The target is a zinc finger DksA/TraR C4-type domain-containing protein from the Parcubacteria group.

Target sequence: MKKETAQQLKKQLEEKKGKIEKELETIAQKDPKFKGDYDTRYPDFGTHQSPDESALEVSAYESTLSIEYALEIRLQEINTALEKIKKGNYGKCEKCGKPIDEKRLMAMPEAKTCAKCQKIK

Starting minibinder sequence: SALEAMIARHAAAAEGAMGLEDLRKASKNETQDRIIEARSRMDEAERTGSATPEFMREQRKIMREAREMFQRVIRYFAQQ

Here is the predicted structure of the unmutated complex.
């Protein structure tokens, strides 16, 4: 991979990382009690008292958690890609060691595996 | 539909370098991007003093719709 392409992708990854970190921080700070005392398992619905509303709150929590979980996974993938760029081994499949297609990396800079290994392993 | 148009954009941008699972991930990532970009616009508007209640409501609507689209992406690719 050309250094110019890797540097462009590095900049894109760094920008995305910062924005994801801010969103995760904002989600964690929506605790209705105190800043820094997180309750990210339950969205802030106020003081609902009904058991029926409790079931709805659990369902909403699971949906919110899925997005938060996805953002955390994506952040980890971005950090791994940035480390590989720094070390000079970016764009190699983690499973087979072969080059990842550049079109795949341009579309998804945090990709860790080639298309074949993504499906097989 | 808006979902199908999003998936088609990712497939075209990758020029066949993405399989089905990659398209699922790229589509999920786009819904996440809509959320973090809306947050960024809200933060900038607050820093510059340009935030209006209507602008902030529109950004929160964008975030809510992106969360709904995230679930639609998951459901779509589960059926494929």
């Amino acid at each position: 991979m050309k250094k110019e392409t890797a540097q462009q992708l590095k900049k894109q990854l760094e920008e995305k990382k910062g924005k994801i970190e801010k969103e995760l921080e904002t989600i964690a700070q929506k605790d209705p009690k105190f800043k820094g005392d997180y309750d990210t398992r339950y969205p802030d619905f106020g003081t609902h008292q009904s058991p029926d509303e409790s079931a709805l709150e659990v369902s909403a929590y699971e949906s919110t958690l899925s997005i938060e979980y996805a953002l955390e996974i994506r952040l980890q993938e971005i950090n791994t890609a940035l480390e590989k760029i720094k070390k000079g081994n970016y764009g190699k499949c983690e499973k087979c060691g072969k080059p990842i297609d550049e079109k795949r990396l341009m579309a998804m800079p945090e990709a860790k595996t080639c298309a074949k290994c993504q499906k097989i392993k | 539909s808006a979902l199908e148009a999003m998936i088609a954009r990712h497939a075209a941008a990758a020029e066949g370098a993405m399989g089905l699972e990659d398209l699922r991930k790229a589509s999920k990532n786009e819904t996440q991007d809509r959320i973090i970009e809306a947050r960024s616009r809200m933060d900038e508007a607050e820093r510059t003093g340009s935030a209006t209640p209507e602008f902030m409501r529109e950004q929160r609507k964008i975030m809510r719709e992106a969360r709904e689209m995230f679930q639609r992406v998951i459901r779509y690719f589960a059926q494929q």

Every structure and binding effect described here is computed, not measured.

## Design 1: Asn29→Glu/Arg67→Trp/Gln71→Asn

In the starting binder, Asn29 hydrogen-bonds to target Arg74 and Glu110, Arg67 rests on target Ile67, and Gln71 grazes target Ser63 and Ser66. Replacing all three is strongly disfavored by the calculation.

The binder shifts. Its Trp67 spreads over target Ala60, Ser63, Thr64 and Ile67, while Asn71 skims target Ser59. Glu29 forms a salt bridge with target Arg74 but sits near the target's Glu77 and Glu110, so repulsion may contribute.

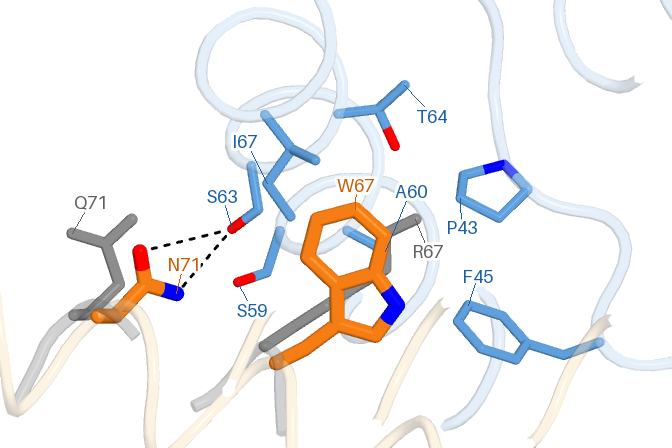
Arg67→Trp/Gln71→Asn near target Ser59, Ser63, Thr64 and Ile67, with the old binder overlaid on the new pose (old side chains gray, new orange, target blue). These views use one predicted model apiece and draw its polar contacts as dashes; the discussion ignores those that don't recur across predictions.

## Design 2: Asp22→Leu

Asp22, on the binder's second helix, forms a salt bridge with target Arg104. With leucine here, the design is far less likely to bind, by the model. No reliable pose emerges, plausibly because leucine cannot pair with arginine's positive charge.

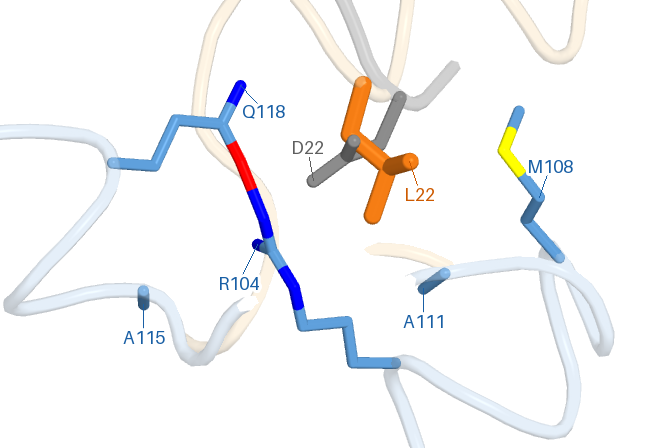
Asp22→Leu, with target Arg104 and Met108.

## Design 3: Asp33→Glu

Further along that helix, Asp33 bridges to target Lys16 and Arg74. Lengthening it by one carbon is computed to be highly unfavorable, and the binder cannot be placed with confidence. Since the charge is unchanged, the site probably depends on aspartate's shorter reach.

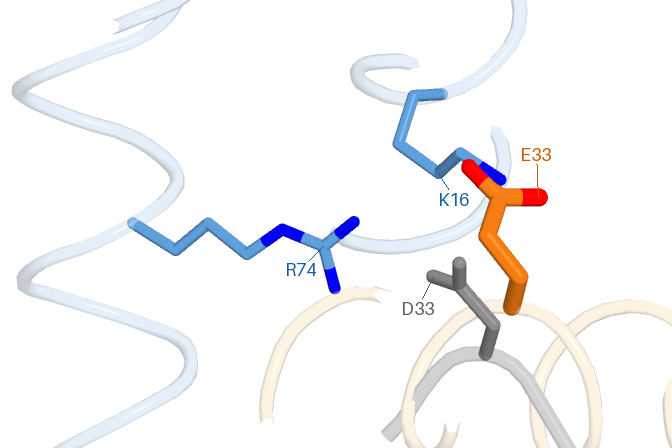
Asp33→Glu overlaid on the earlier pose, beside target Lys16 and Arg74.

## Design 4: Ala17→Gln

Ala17 sits in a binder loop, against target Arg104. Glutamine is favored by the calculation, and this design becomes the running best.

Gln17 reaches target Asp101 as well as Arg104, with a backbone hydrogen bond to the latter. Fuller contact probably steadies the loop. Elsewhere, binder Asp43 gains a salt bridge to target Lys22.

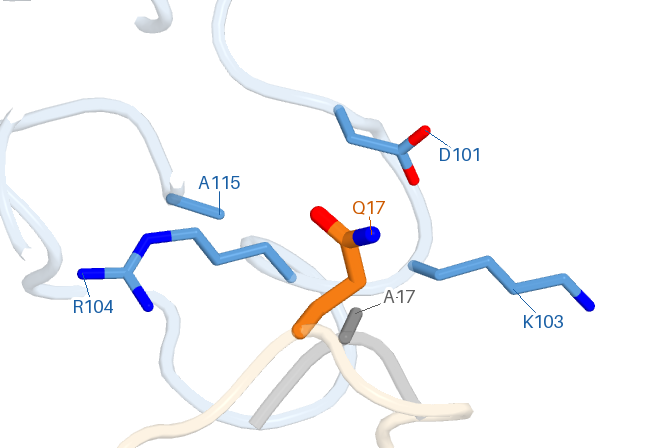
Ala17→Gln, with target Asp101, Lys103 and Arg104.

## Design 5: Arg67→Tyr

In the running best, Arg67 on the third helix touches target Ile67 and pairs with target Glu23. The mutation is computed to be unfavorable. Tyrosine keeps the packing but gives up the salt bridge, suggesting that charge is useful here.

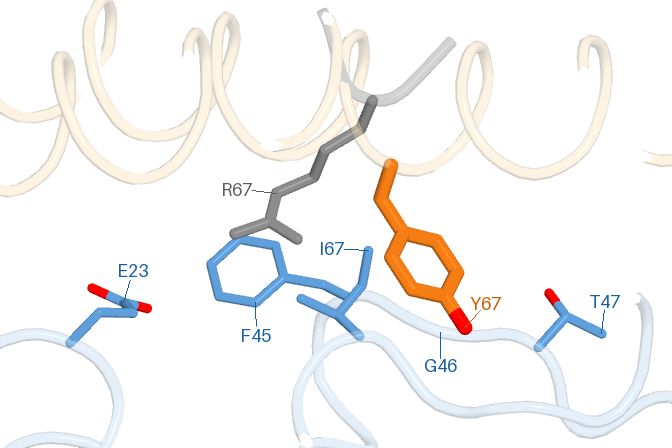
Arg67→Tyr, with target Glu23 and Ile67.

## Design 6: Met18→Phe

The binder's loop residue Met18 lies against target Ala107 and Met108. Phenylalanine makes the design more likely to bind, by the model, and is carried forward. Its partners are the same, so the contacts alone don't explain the gain, though a rigid ring may fit this nonpolar patch better.

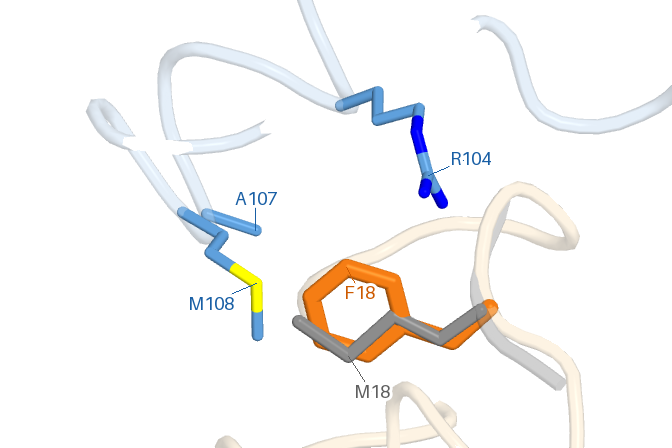
Met18→Phe beside target Ala107 and Met108.

## Design 7: Lys28→Ile

Lys28, on the binder's second helix, has no lasting contact with the target. The calculation is essentially indifferent to the swap, and the running best stands. Ile28 only brushes target Ala70, probably too lightly to matter, while binder Ile35 and Glu37 lose some packing.

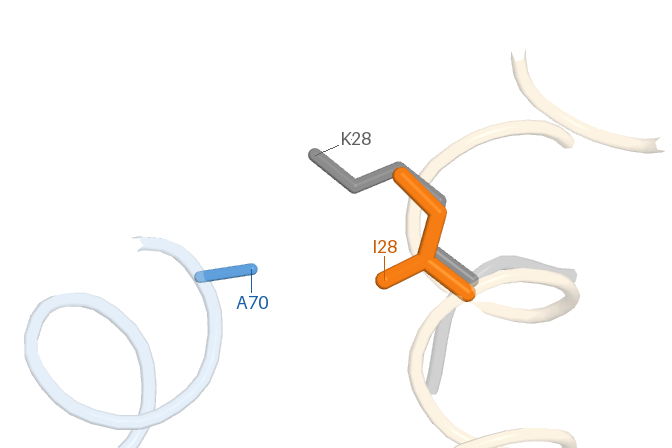
Lys28→Ile near target Ala70.

## Design 8: Glu15→Ala/Ile36→His/Arg67→Leu

Binder Glu15 touches target Lys103, Ile36 nestles among target Lys16, Lys19 and Glu23, and Arg67 meets target Ile67. Together, these mutations are heavily disfavored by the calculation, which finds no convincing pose. Polar histidine may fit poorly against the carbon stems of those charged side chains, but its effect cannot be separated from the others.

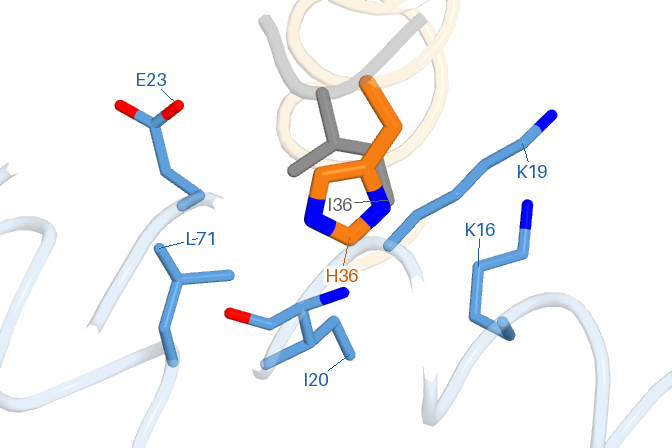
Ile36→His overlaid on the earlier pose, among target Lys16, Lys19, Ile20 and Glu23.

## Design 9: Lys28→Ile/Ser40→Glu/Phe70→Tyr

On the binder's second helix, Lys28 has no steady partner and Ser40 just reaches target Lys19. On the third, Phe70 lies against target Ile67 and Ala70. The combination is computed to be favorable, and all three mutations enter the running best.

Glu40 forms a salt bridge with target Lys19. Tyr70 keeps a ring against target Ile67 and adds hydrogen bonds to the backbone of target Leu65 and Ser66. Binder Gln32 also gains a bond to the backbone of target Ile67, though some packing is lost elsewhere. Ile28 made little difference alone, so Glu40, Tyr70 or both probably supply the gain.

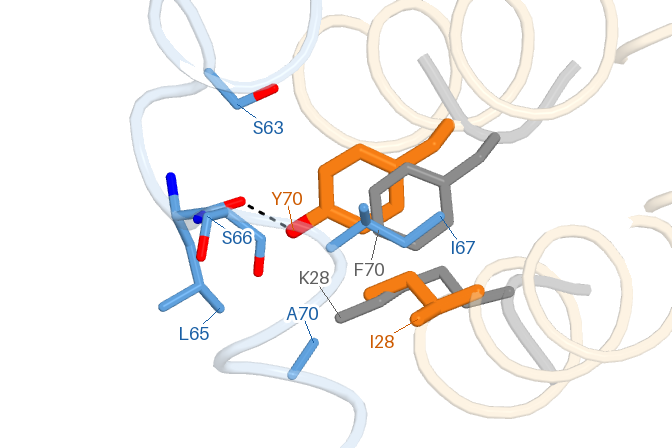
Phe70→Tyr/Lys28→Ile, with target Leu65, Ser66, Ile67 and Ala70.

## Design 10: Asn29→Met/Arg64→Ile/Ile74→Leu

Binder Asn29 bonds to target Arg74 and Glu110. On the binder's third helix, Arg64 has no stable contact and Ile74 grazes target Thr64. By the model, this design is about as likely to bind as the running best, which stays.

Met29 loses the bond to target Glu110 but keeps the packing and backbone hydrogen bond with target Arg74, which may be enough. Neither of the other new residues engages the target.

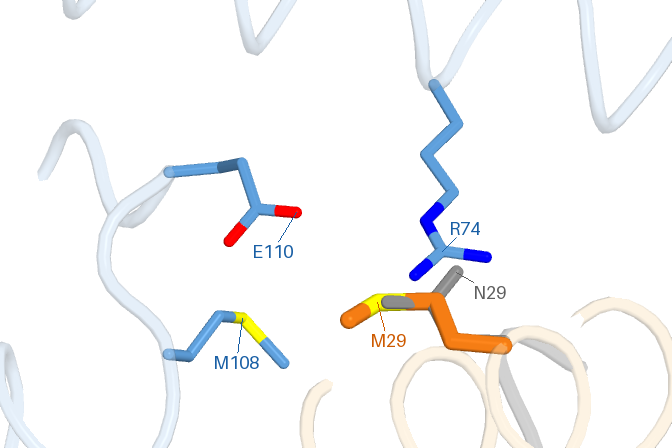
Asn29→Met, with target Arg74 and Glu110.

## Design 11: Glu15→Tyr/Asp22→Leu/Arg67→Tyr

Binder Glu15 leans on target Lys103, Asp22 pairs with target Arg104, and Arg67 now pairs with target Glu68. The calculation strongly disfavors this set.

Tyr15 still touches target Lys103, but Leu22 and Tyr67 offer only packing where there were salt bridges. Each of those two mutations was unfavorable alone, so they probably account for much of the drop.

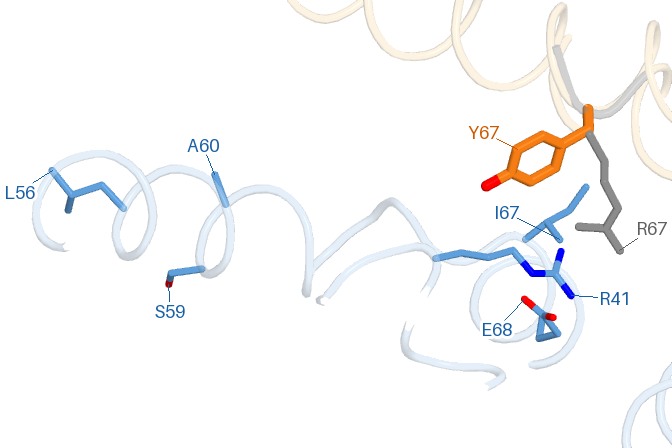
Arg67→Tyr, with target Ile67 and Glu68.

## Design 12: Gln17→Arg/Arg39→Lys/Arg67→Trp

Binder Gln17 contacts target Asp101, Lys103 and Arg104. Arg39 pairs with target Glu23 and touches target Thr26, while Arg67 pairs with target Glu68. The mutated design is much less likely to bind, by the model.

Arg17 adds a salt bridge to target Asp101, and Lys39 keeps its bridge but loses target Thr26. Trp67 trades its bridge for packing against target Tyr42 and Ile67. The pose shifts, and binder Asn29 and Gln32 lose backbone hydrogen bonds. Design 1 also shifted with Trp67, making that bulky ring a suspect, though it is never tested alone.

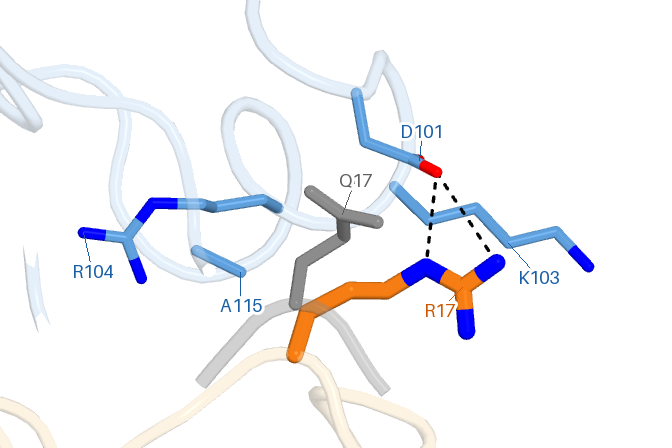
Gln17→Arg, with target Asp101, Lys103 and Arg104.

## Design 13: Asn29→Gly/Gln32→Tyr/Arg60→Leu

Binder Asn29 and Gln32 both hydrogen-bond to target Arg74, and respectively to target Glu110 and the backbone of target Ile67. Binder Arg60 has no regular partner. The result is computed to be very unfavorable, with no dependable pose. Glycine may loosen the helix, and tyrosine is unlikely to reproduce glutamine's bonds, but either could be responsible.

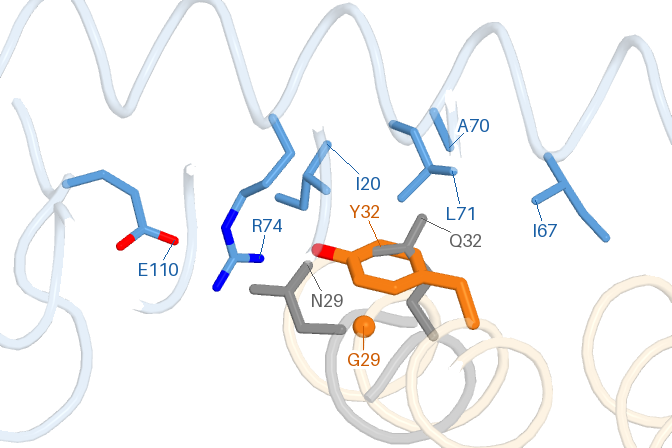
Gln32→Tyr/Asn29→Gly, with target Ile67, Leu71, Arg74 and Glu110.

## Design 14: Asp22→Val

This mutation again replaces the binder's salt-bridge partner for target Arg104. It is sharply disfavored by the calculation.

Val22 touches only target Met108, and the neighboring binder loop loses contacts at Glu15, Gln17 and Phe18. Taken with the leucine result, this suggests that the aspartate's charge anchors this end of the interface.

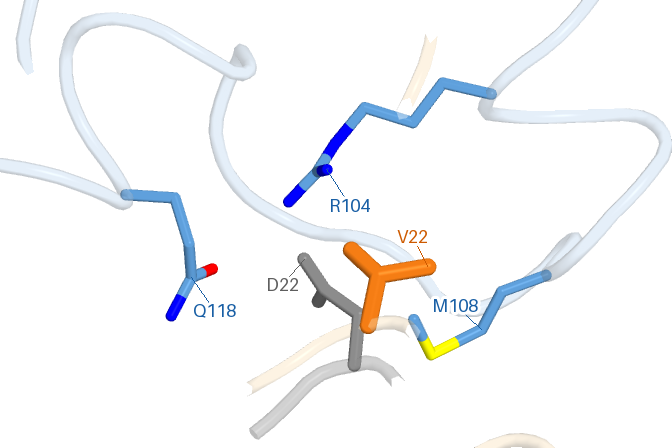
Asp22→Val beside target Arg104 and Met108.

## Design 15: Ile28→Phe/Ile36→Val/Asp43→Pro

Along the binder's second helix, Ile28 skims target Ala70, Ile36 sits against target Lys19, Ile20 and Glu23, and Asp43 pairs with target Lys22. By the model, binding becomes far less likely.

Phe28 and Pro43 make no steady contact, and Val36 exchanges target Ile20 for Leu71. Binder Gln32, Arg67 and Tyr70 all lose polar contacts. Proline lacks the backbone hydrogen a helix relies on and may distort this one, although the other mutations could share the blame.

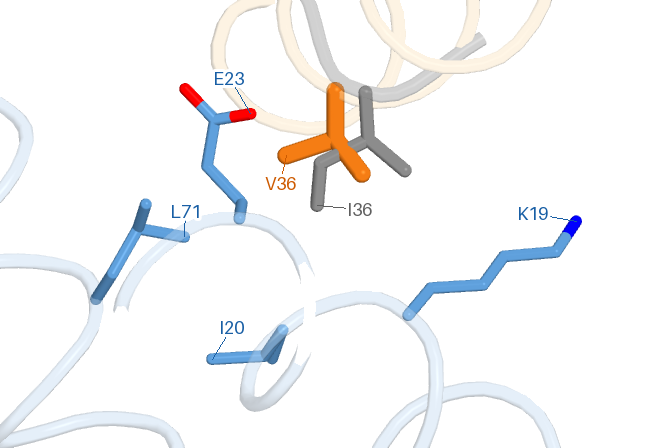
Ile36→Val among target Lys19, Ile20, Glu23 and Leu71.

## Design 16: Asn29→Gln

Binder Asn29, bonded to target Arg74 and Glu110, gives way to a longer amide. The change is computed to be roughly neutral and is not kept. Gln29 still touches the arginine and bonds to the glutamate, but loses the backbone hydrogen bond, which therefore seems dispensable on its own.

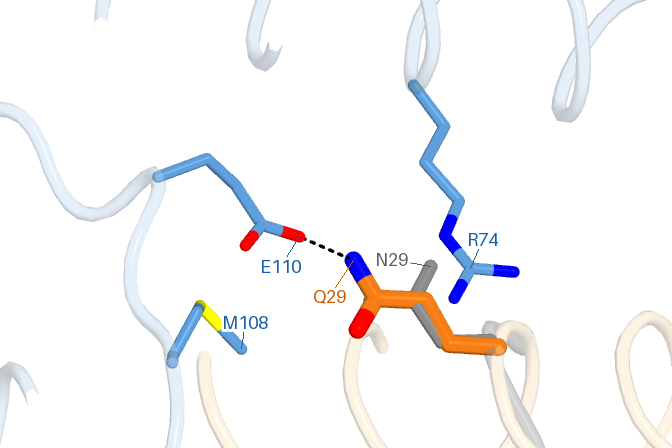
Asn29→Gln, with target Arg74 and Glu110.

## Design 17: Gln17→Met

In the binder's loop, Gln17 lies across target Asp101, Lys103 and Arg104. Methionine is neither favored nor disfavored by the calculation, so glutamine stays. Met17 preserves the packing and the backbone hydrogen bond to target Arg104, suggesting that the earlier gain over alanine owes more to length than to the amide.

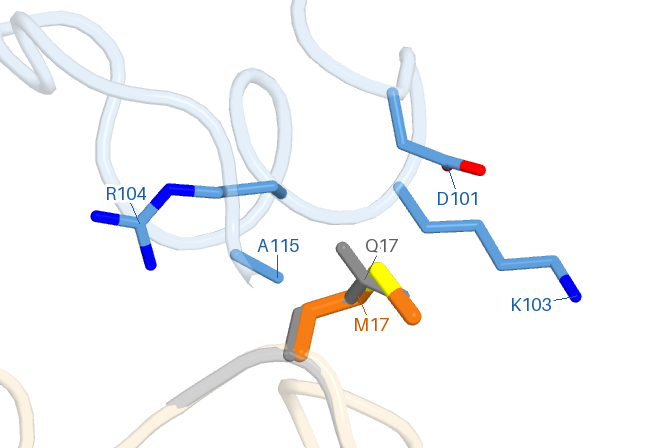
Gln17→Met against target Asp101, Lys103 and Arg104.

## Design 18: Arg64→Ile

Arg64, on the binder's third helix, makes no persistent target contact. Binding is about equally likely with isoleucine, by the model, and the running best is unchanged. Ile64 finds no partner either, as expected for a position outside the interface.

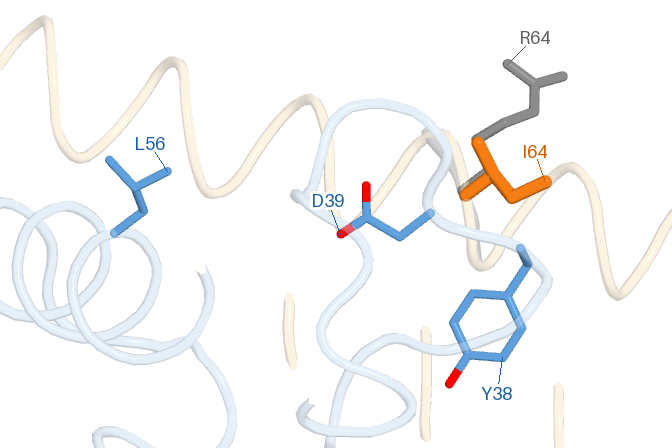
Arg64→Ile, with target Tyr38, Asp39 and Leu56.

## Design 19: Asp43→Thr

Binder Asp43 forms a salt bridge with target Lys22. The mutation is computed to make little difference and is not carried forward. Thr43 loses the contact, so this bridge probably contributes little, and its loss alone is unlikely to explain design 15.

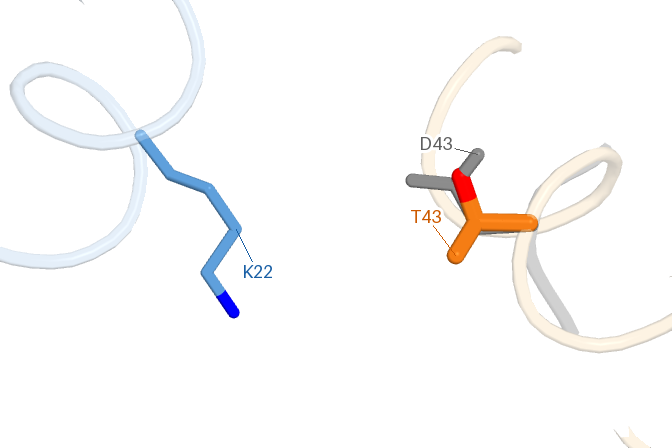
Asp43→Thr, with target Lys22.

## What this target wants

The overall best is design 9, which is far more likely to bind than the start, by the model. It carries Ala17→Gln/Met18→Phe/Lys28→Ile/Ser40→Glu/Phe70→Tyr.

Final sequence: SALEAMIARHAAAAEGQFGLEDLRKASINETQDRIIEARERMDEAERTGSATPEFMREQRKIMREAREMYQRVIRYFAQQ

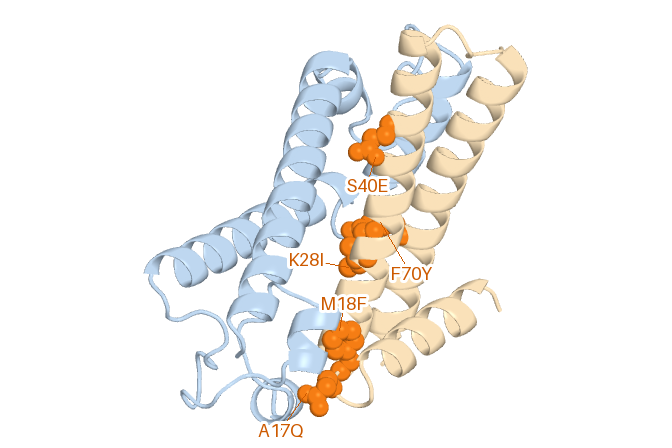
The final complex, with the target pale blue, the binder pale orange and side chains that differ from the start as orange spheres.

The predictions favor a binder with precisely placed charges. The clearest cases are Asp22, facing target Arg104, and Asp33, facing target Lys16 and Arg74. Arginine is preferred at binder position 67, although its acidic partner varies between designs. In the binder's loop, the calculation favors a long side chain such as glutamine or methionine at 17, and phenylalanine at 18 against target Ala107 and Met108.

Evidence from combined mutations is less direct, but supports keeping the binder's Gln32 for hydrogen bonding, Ile36 for nonpolar packing and Arg39 opposite target Glu23. It also supports Glu40 opposite target Lys19, and Tyr70 against the target's loop backbone. Binder positions 28 and 64 accept isoleucine, 43 accepts threonine, and 29 accepts methionine or glutamine.

The changes to avoid, by the model, are nonpolar residues at binder position 22, a longer acid at 33 and aromatic rings at 67. Glycine or proline in the second helix, and an acid at 29 close to the target's glutamates, also look risky, though each appears only alongside other mutations.